Engineer: A proline stands out on a helix of our target, a DUF1398 domain-containing protein, where the starting minibinder's third helix rests against it.

The target is: MQSDTDWQAVLHECTDGSDQERLSFPQVVGKLMAAGVERYRADLLRHEKTYYMPDGRSHVVSNAMIAATPAMEFSAAGVDSAVRDIQAGRIAYREFCRRVMAAGCVDYIVSLSGRRAVYFGRSGESHVEMFPGAR

The starting binder is: SEEAFEAAIERIIEEQVDVVTKIRGVEEKREELKEIVREEAKRYTIGQEYWFQLELAILLNEVLN

Co-folded model of the target and the binder:
Amino acid sequence: MQSDTDWQAVLHECTDGSDQERLSFPQVVGKLMAAGVERYRADLLRHEKTYYMPDGRSHVVSNAMIAATPAMEFSAAGVDSAVRDIQAGRIAYREFCRRVMAAGCVDYIVSLSGRRAVYFGRSGESHVEMFPGAR
Amino acid sequence: SEEAFEAAIERIIEEQVDVVTKIRGVEEKREELKEIVREEAKRYTIGQEYWFQLELAILLNEVLN
């Protein structure tokens, strides 16, 4: 792996590419895995992503604001519907974010080592989405 | 169409392998990896482009580790 500056550049491109809807989730996963990232957290209210390396290093990237307020109640079915729609190409990332917030999501993590995304509600509710093909 | 699917798969392979090998600093392995991935791609059909692309990211990471 190249210097810390090089891997942080990958993180910024992944964040910007998602915000600008130039990169799909699989493209982002490919870049992050190649850079050695183990997981990240997307905070939908702070508009930032925090990326973590296995050795404990982390880096925060600010991302585009989504003008939405998370619903008070968490709907796992609403989250699942948004996931199906973005996977099918029916919506892109910014609308996906609005949809999961409308379903009560306040943040989510993506674990590359765990091959899953976990979506969290205001009260600690969670919904797990395994990567397609994951056991 | 079948032609559109095959073009999408080849585009995915070219893009992902080029990007991953550049980030990992192993660009000399591009053609070898593309051949491996083309064989794996035969297991996918129309409508599975997203699944293929995600599995490709995972496969490349496993092969290069």

Analyst: That is target Pro26. Every structure and outcome here comes from a prediction model, with no binding measurements behind it. Each round is compared with the baseline, the best design so far.

Engineer: Binder Gln53, on helix 3, lies against that proline. What does Gln53 to Ala do?

Analyst: It is strongly favored by the calculation and becomes the baseline. Alanine still touches Pro26, while binder Val20 and Asn61 gain contact with target Gly30, and binder Ile58 reaches target Phe131. The smaller side chain probably lets the helices settle closer.

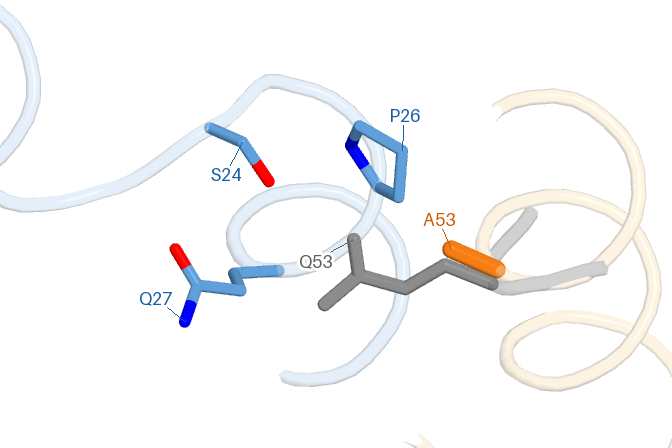
Gln53 to Ala, with the old side chain gray, the new one orange, and target Ser24, Pro26 and Gln27 blue. Here and below, any dashes link polar atoms that lie close in one sampled model; the text goes by what most predictions agree on, which may be fewer bonds.

Engineer: And Ala53 to Leu, against the same proline?

Analyst: That scores below the baseline, so alanine stays. Leucine reaches target Gln27 as well, but other binder residues lose contacts with target Phe25, Gly30 and Phe131, suggesting that bulk here props the interface open.

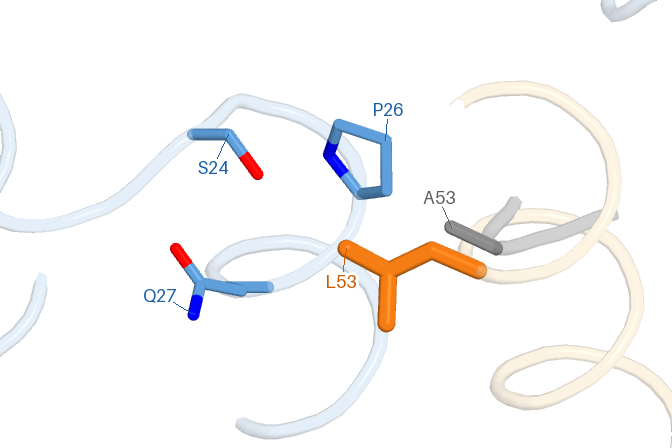
Ala53 to Leu beside target Ser24, Pro26 and Gln27.

Engineer: Next come Val19 to Ile and Trp51 to Asp together. The valine touches target Lys31, the tryptophan target Pro132.

Analyst: The pair is predicted to strengthen binding, and both carry forward. Ile19 spans target Gln27, Gly30 and Lys31, Asp51 stays against Pro132, and binder Glu55 gains a hydrogen bond to the backbone of target Gly133. Fuller packing by helix 1 may help, but neither mutation can be credited alone.

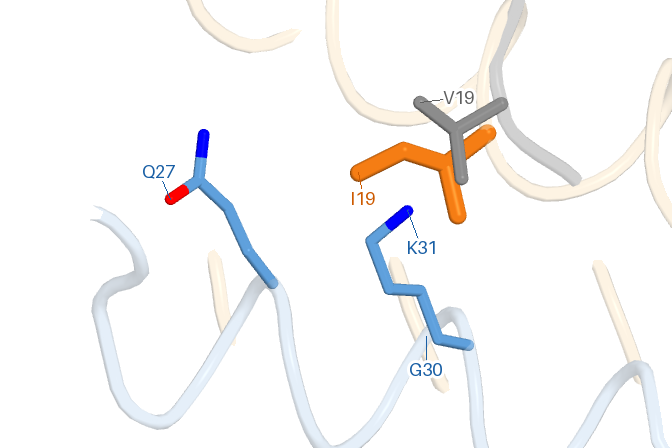
Val19 to Ile with target Gln27, Gly30 and Lys31.

Engineer: What about Arg43 to Lys, on helix 2, where the arginine has no lasting target contact?

Analyst: The prediction is essentially unchanged, and arginine stays. Lysine also makes no stable contact and keeps the positive charge, so the interface presumably feels little difference.

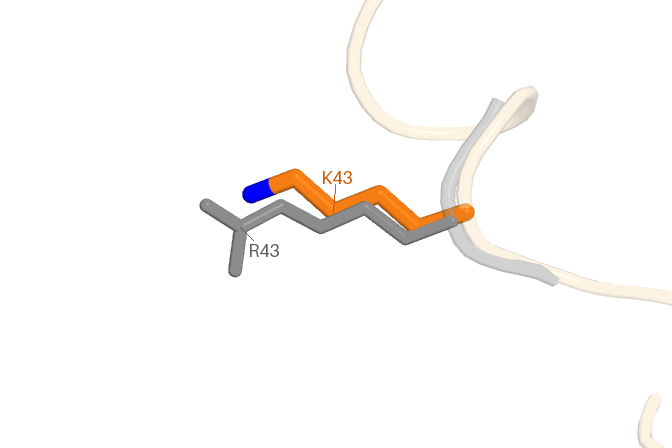
Arg43 to Lys, with no target residue near enough to draw.

Engineer: Binder Ile23 nestles among target Val10, Lys31, Ala34 and Ala35. How does Ile23 to Glu fare?

Analyst: It scores level with the baseline and is not kept. Glutamate gives up Val10 and Ala35 but forms a salt bridge with Lys31, while binder Asp51 pairs with target Arg135. Charge pairing may offset the lost hydrophobic packing.

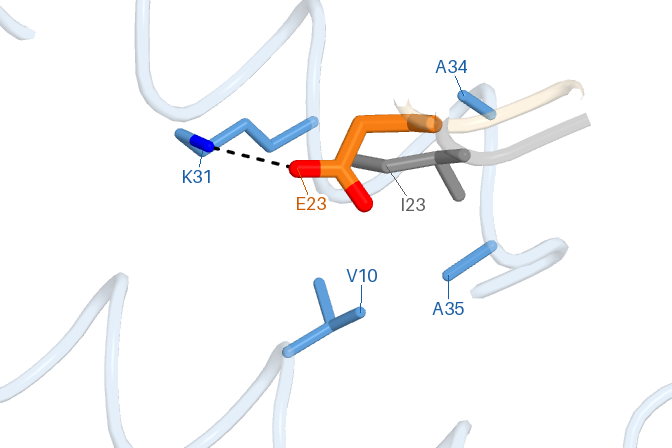
Ile23 to Glu among target Val10, Lys31, Ala34 and Ala35.

Engineer: And Glu55 to Ser? The glutamate hydrogen-bonds to the backbone of target Gly133.

Analyst: The calculation is indifferent, so glutamate remains. Serine loses that bond and only grazes target Pro132. The bond seems to add little, perhaps because water can substitute for it.

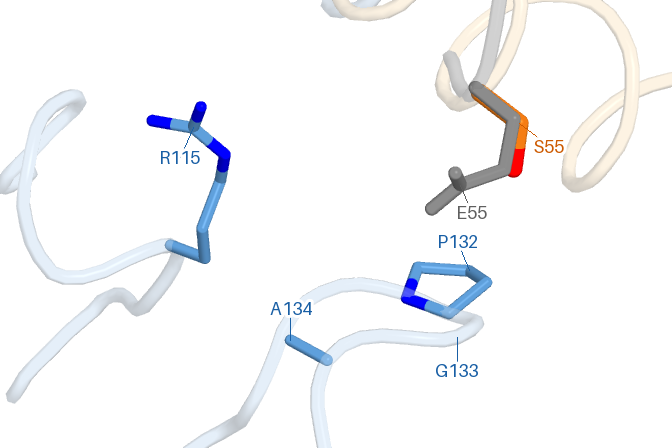
Glu55 to Ser near target Arg115, Pro132, Gly133 and Ala134.

Engineer: Binder Tyr50 leans on target Pro26 and Gln87. What happens with Tyr50 to Trp?

Analyst: Predicted binding hardly moves, and tyrosine stays. The larger ring keeps those partners and adds target Phe25 and Pro132, so extra contact does not automatically bring a benefit.

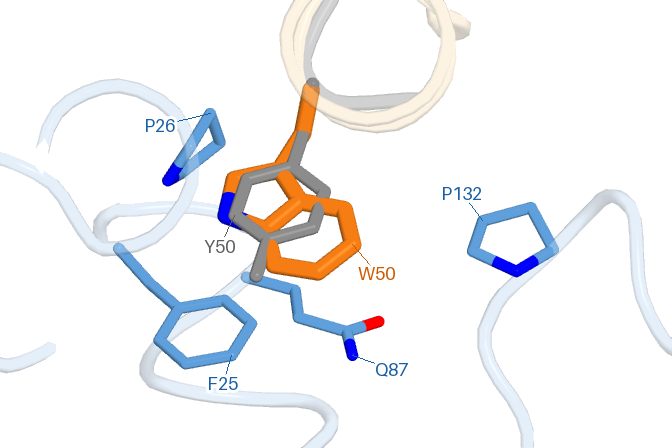
Tyr50 to Trp with target Phe25, Pro26, Gln87 and Pro132.

Engineer: And Tyr50 to Val, starting from those same tyrosine contacts?

Analyst: That is computed to be unfavorable and is dropped. Valine scarcely reaches target Pro26 and Gln87, and binder Glu55 loses its backbone bond. Since tyrosine and tryptophan both serve, this position probably needs the reach and broad face of a ring.

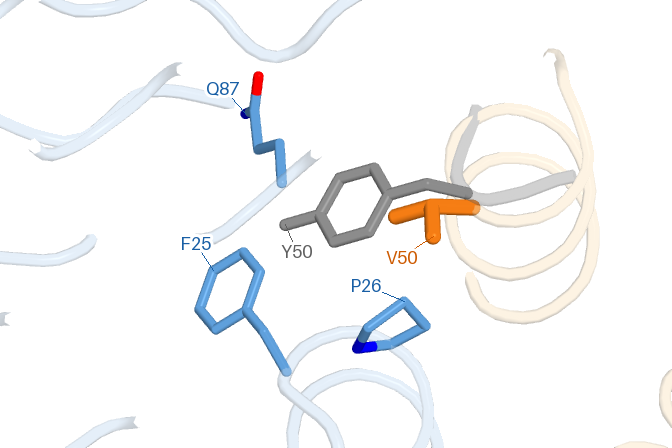
Tyr50 to Val with target Phe25, Pro26 and Gln87.

Engineer: Binder Ala57 sits against target Val29. What does Ala57 to Ile give?

Analyst: It is predicted to weaken binding sharply, so alanine stays. Isoleucine adds target Gly30, but binder Val20 and Asn61 lose that glycine, and binder Ile58 leaves target Phe131. Those contacts arrived with Ala53, so a branched side chain here likely wedges the helices apart again.

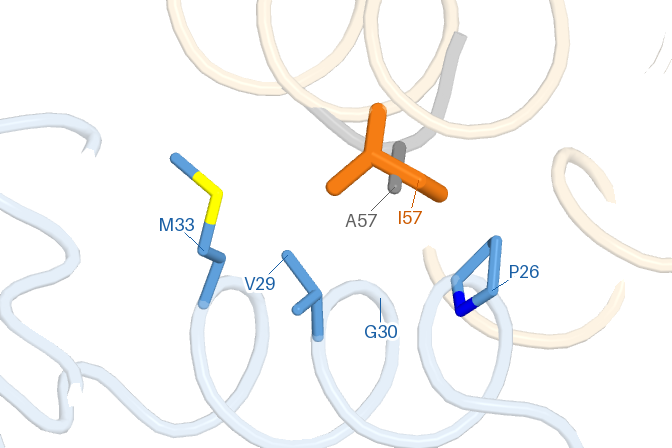
Ala57 to Ile facing target Pro26, Val29, Gly30 and Met33.

Engineer: This round combines Glu15 to Phe and Asn61 to Trp. The glutamate hydrogen-bonds to target Gln27. The asparagine bonds to the backbone of target Gly30 and Ala34 and touches Met33.

Analyst: Together they score far below the baseline, and neither is kept. Phe15 touches target Leu23 and Gln27, Trp61 retains only Met33, and the hydrogen bonds disappear. Binder Ile58 also loses target Phe131. Tryptophan may be too large so near the target backbone, though the pairing leaves the cause open.

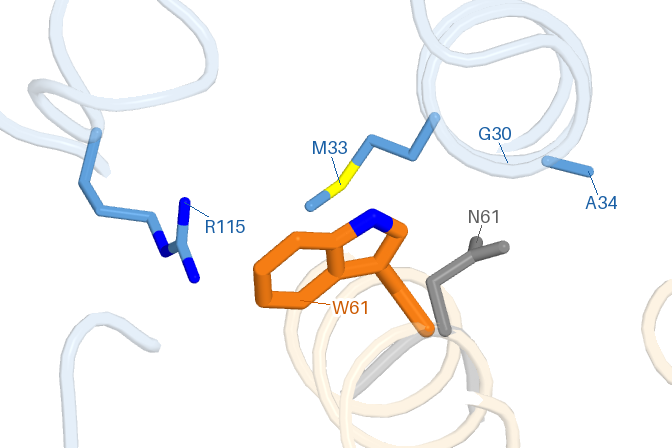
Asn61 to Trp with target Gly30, Met33, Ala34 and Arg115.

Engineer: What about Glu15 to Lys alone, at that bond to target Gln27?

Analyst: It is computed to be about neutral, and glutamate stays. Lysine rests against Gln27 without the bond, which suggests that neither the bond nor the negative charge is essential.

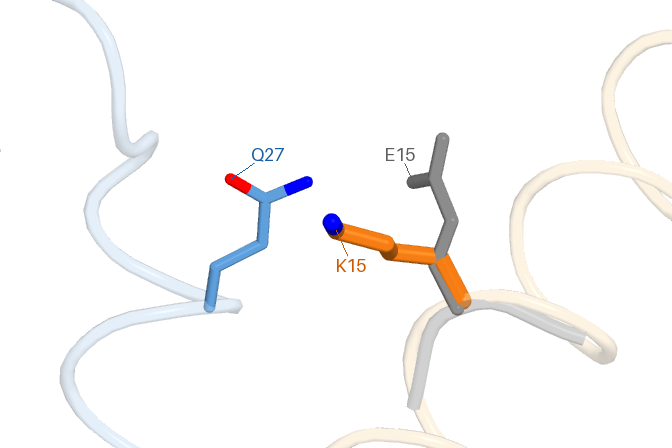
Glu15 to Lys beside target Gln27.

Engineer: Binder Val37, on helix 2, has no persistent contact with the target. What of Val37 to Ala?

Analyst: It is predicted to improve binding and joins the baseline. Alanine does not engage the target either. Binder Glu55 gains target Pro132, while binder Val20 and Ile23 lose target Gly30 and Ala35, respectively. These contacts do not explain the gain; a change in the binder's internal packing is one possibility.

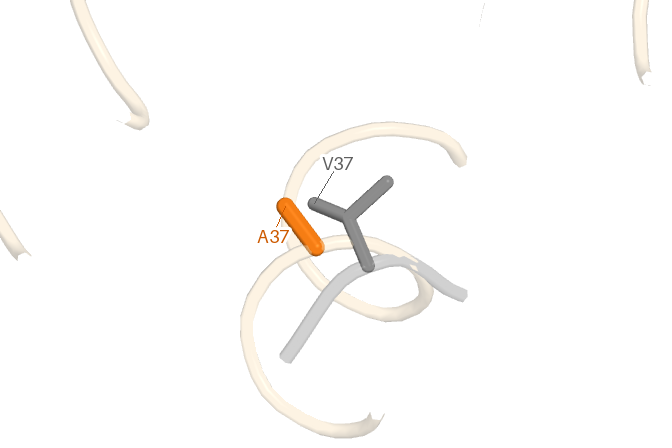
Val37 to Ala, with no target residue close enough to show.

Engineer: Binder Ile58 fits against target Met33, Arg115 and Phe131. How about Ile58 to Asp?

Analyst: The calculation heavily disfavors it, so isoleucine remains. Aspartate forms a salt bridge with Arg115 but abandons Met33 and Phe131, and the binder shifts on the target, rearranging the contacts of helix 1. The charge pair apparently cannot repay the loss of nonpolar packing.

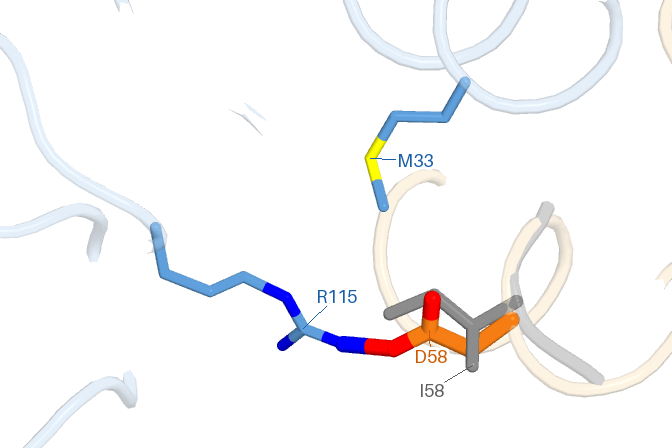
Ile58 to Asp near target Met33 and Arg115, with the old binder overlaid on the new pose.

Engineer: Back at the hydrogen bond to target Gln27, what does Glu15 to Ser do?

Analyst: It scores about even and is not adopted. Serine makes its own bond to Gln27. With glutamate, lysine and serine faring alike, this position looks tolerant of polar side chains.

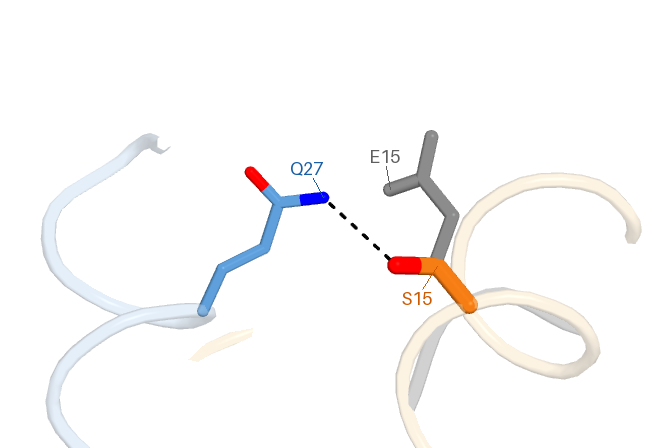
Glu15 to Ser beside target Gln27.

Engineer: And Asn61 to Ser, where the asparagine bonds to the backbone of target Gly30 and Ala34?

Analyst: No real change in binding is predicted, and asparagine stays. Serine keeps the Ala34 bond and the contact with target Met33, and binder Arg24 gains a bond to the Ala34 backbone. A small polar residue appears sufficient.

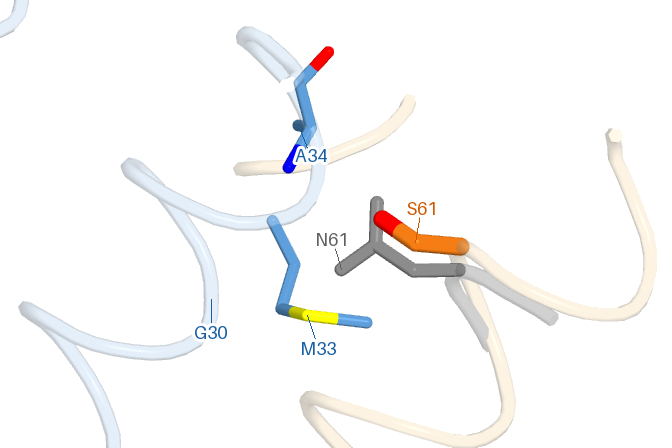
Asn61 to Ser with target Gly30, Met33 and Ala34.

Engineer: What about Arg24 to Pro with Glu62 to Phe? The arginine touches target Ala34, and the glutamate forms a salt bridge with target Arg115.

Analyst: The combination is predicted to impair binding and is set aside. Neither new residue holds on to the target, and binder Ile23 loses target Val10 and Lys31. Proline may distort helix 1, or the missing salt bridge may matter; this round cannot separate them.

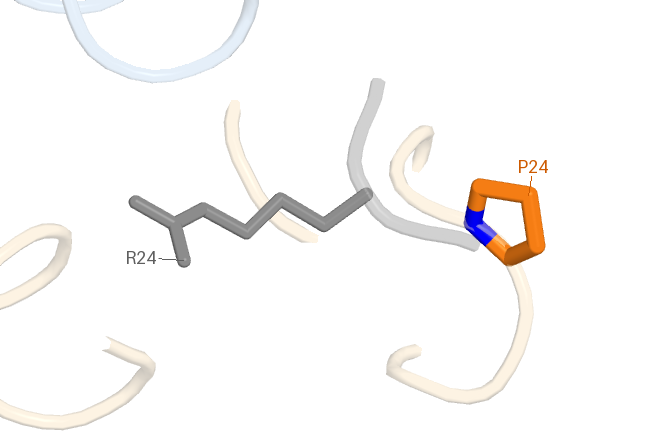
Arg24 to Pro, with the old binder overlaid on the new pose and no target residue near enough to draw.

Engineer: Which design ranks highest overall?

Analyst: The one carrying Gln53 to Ala, Val19 to Ile, Trp51 to Asp and Val37 to Ala. It scores far above the start, and its interface is predicted with confidence.

Its sequence is: SEEAFEAAIERIIEEQVDIVTKIRGVEEKREELKEIAREEAKRYTIGQEYDFALELAILLNEVLN

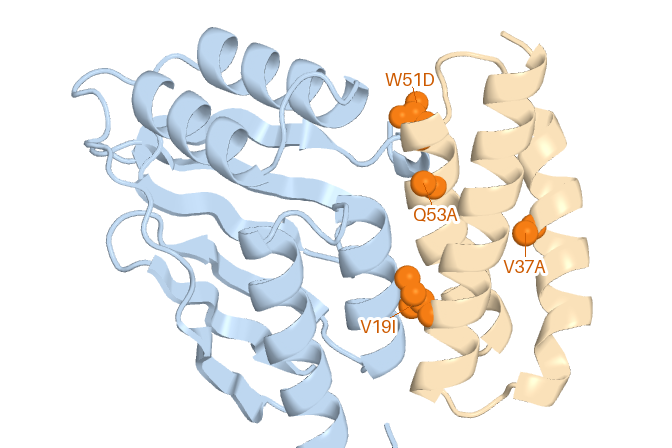
The final complex, with the target pale blue, the binder pale orange and the side chains that differ from the start as orange spheres.

Engineer: So what does this target want from a binder?

Analyst: The predictions favor a close fit of helix 3 against the target helix running through Pro26, Val29 and Gly30. That means alanine at binder positions 53 and 57, an aromatic ring at 50, and a hydrophobic residue at 58 for target Met33 and Phe131. Position 61 suits a small hydrogen-bonding side chain. Binder Leu54 lies at the center of this patch, though it is never varied.

On helix 1, Ile19 covers target Gln27, Gly30 and Lys31, and is favored together with binder Asp51, which ends up paired with target Arg135. Alanine is also preferred at binder position 37, for unclear reasons, while 15, 23 and 55 accept the polar replacements tried.

The predictions argue against bulk at 53 or 57, a short side chain like valine at 50, and aspartate at 58. Less certainly, since they come in paired mutations, they caution against large rings at 15 and 61, proline at 24, and giving up the salt bridge at 62.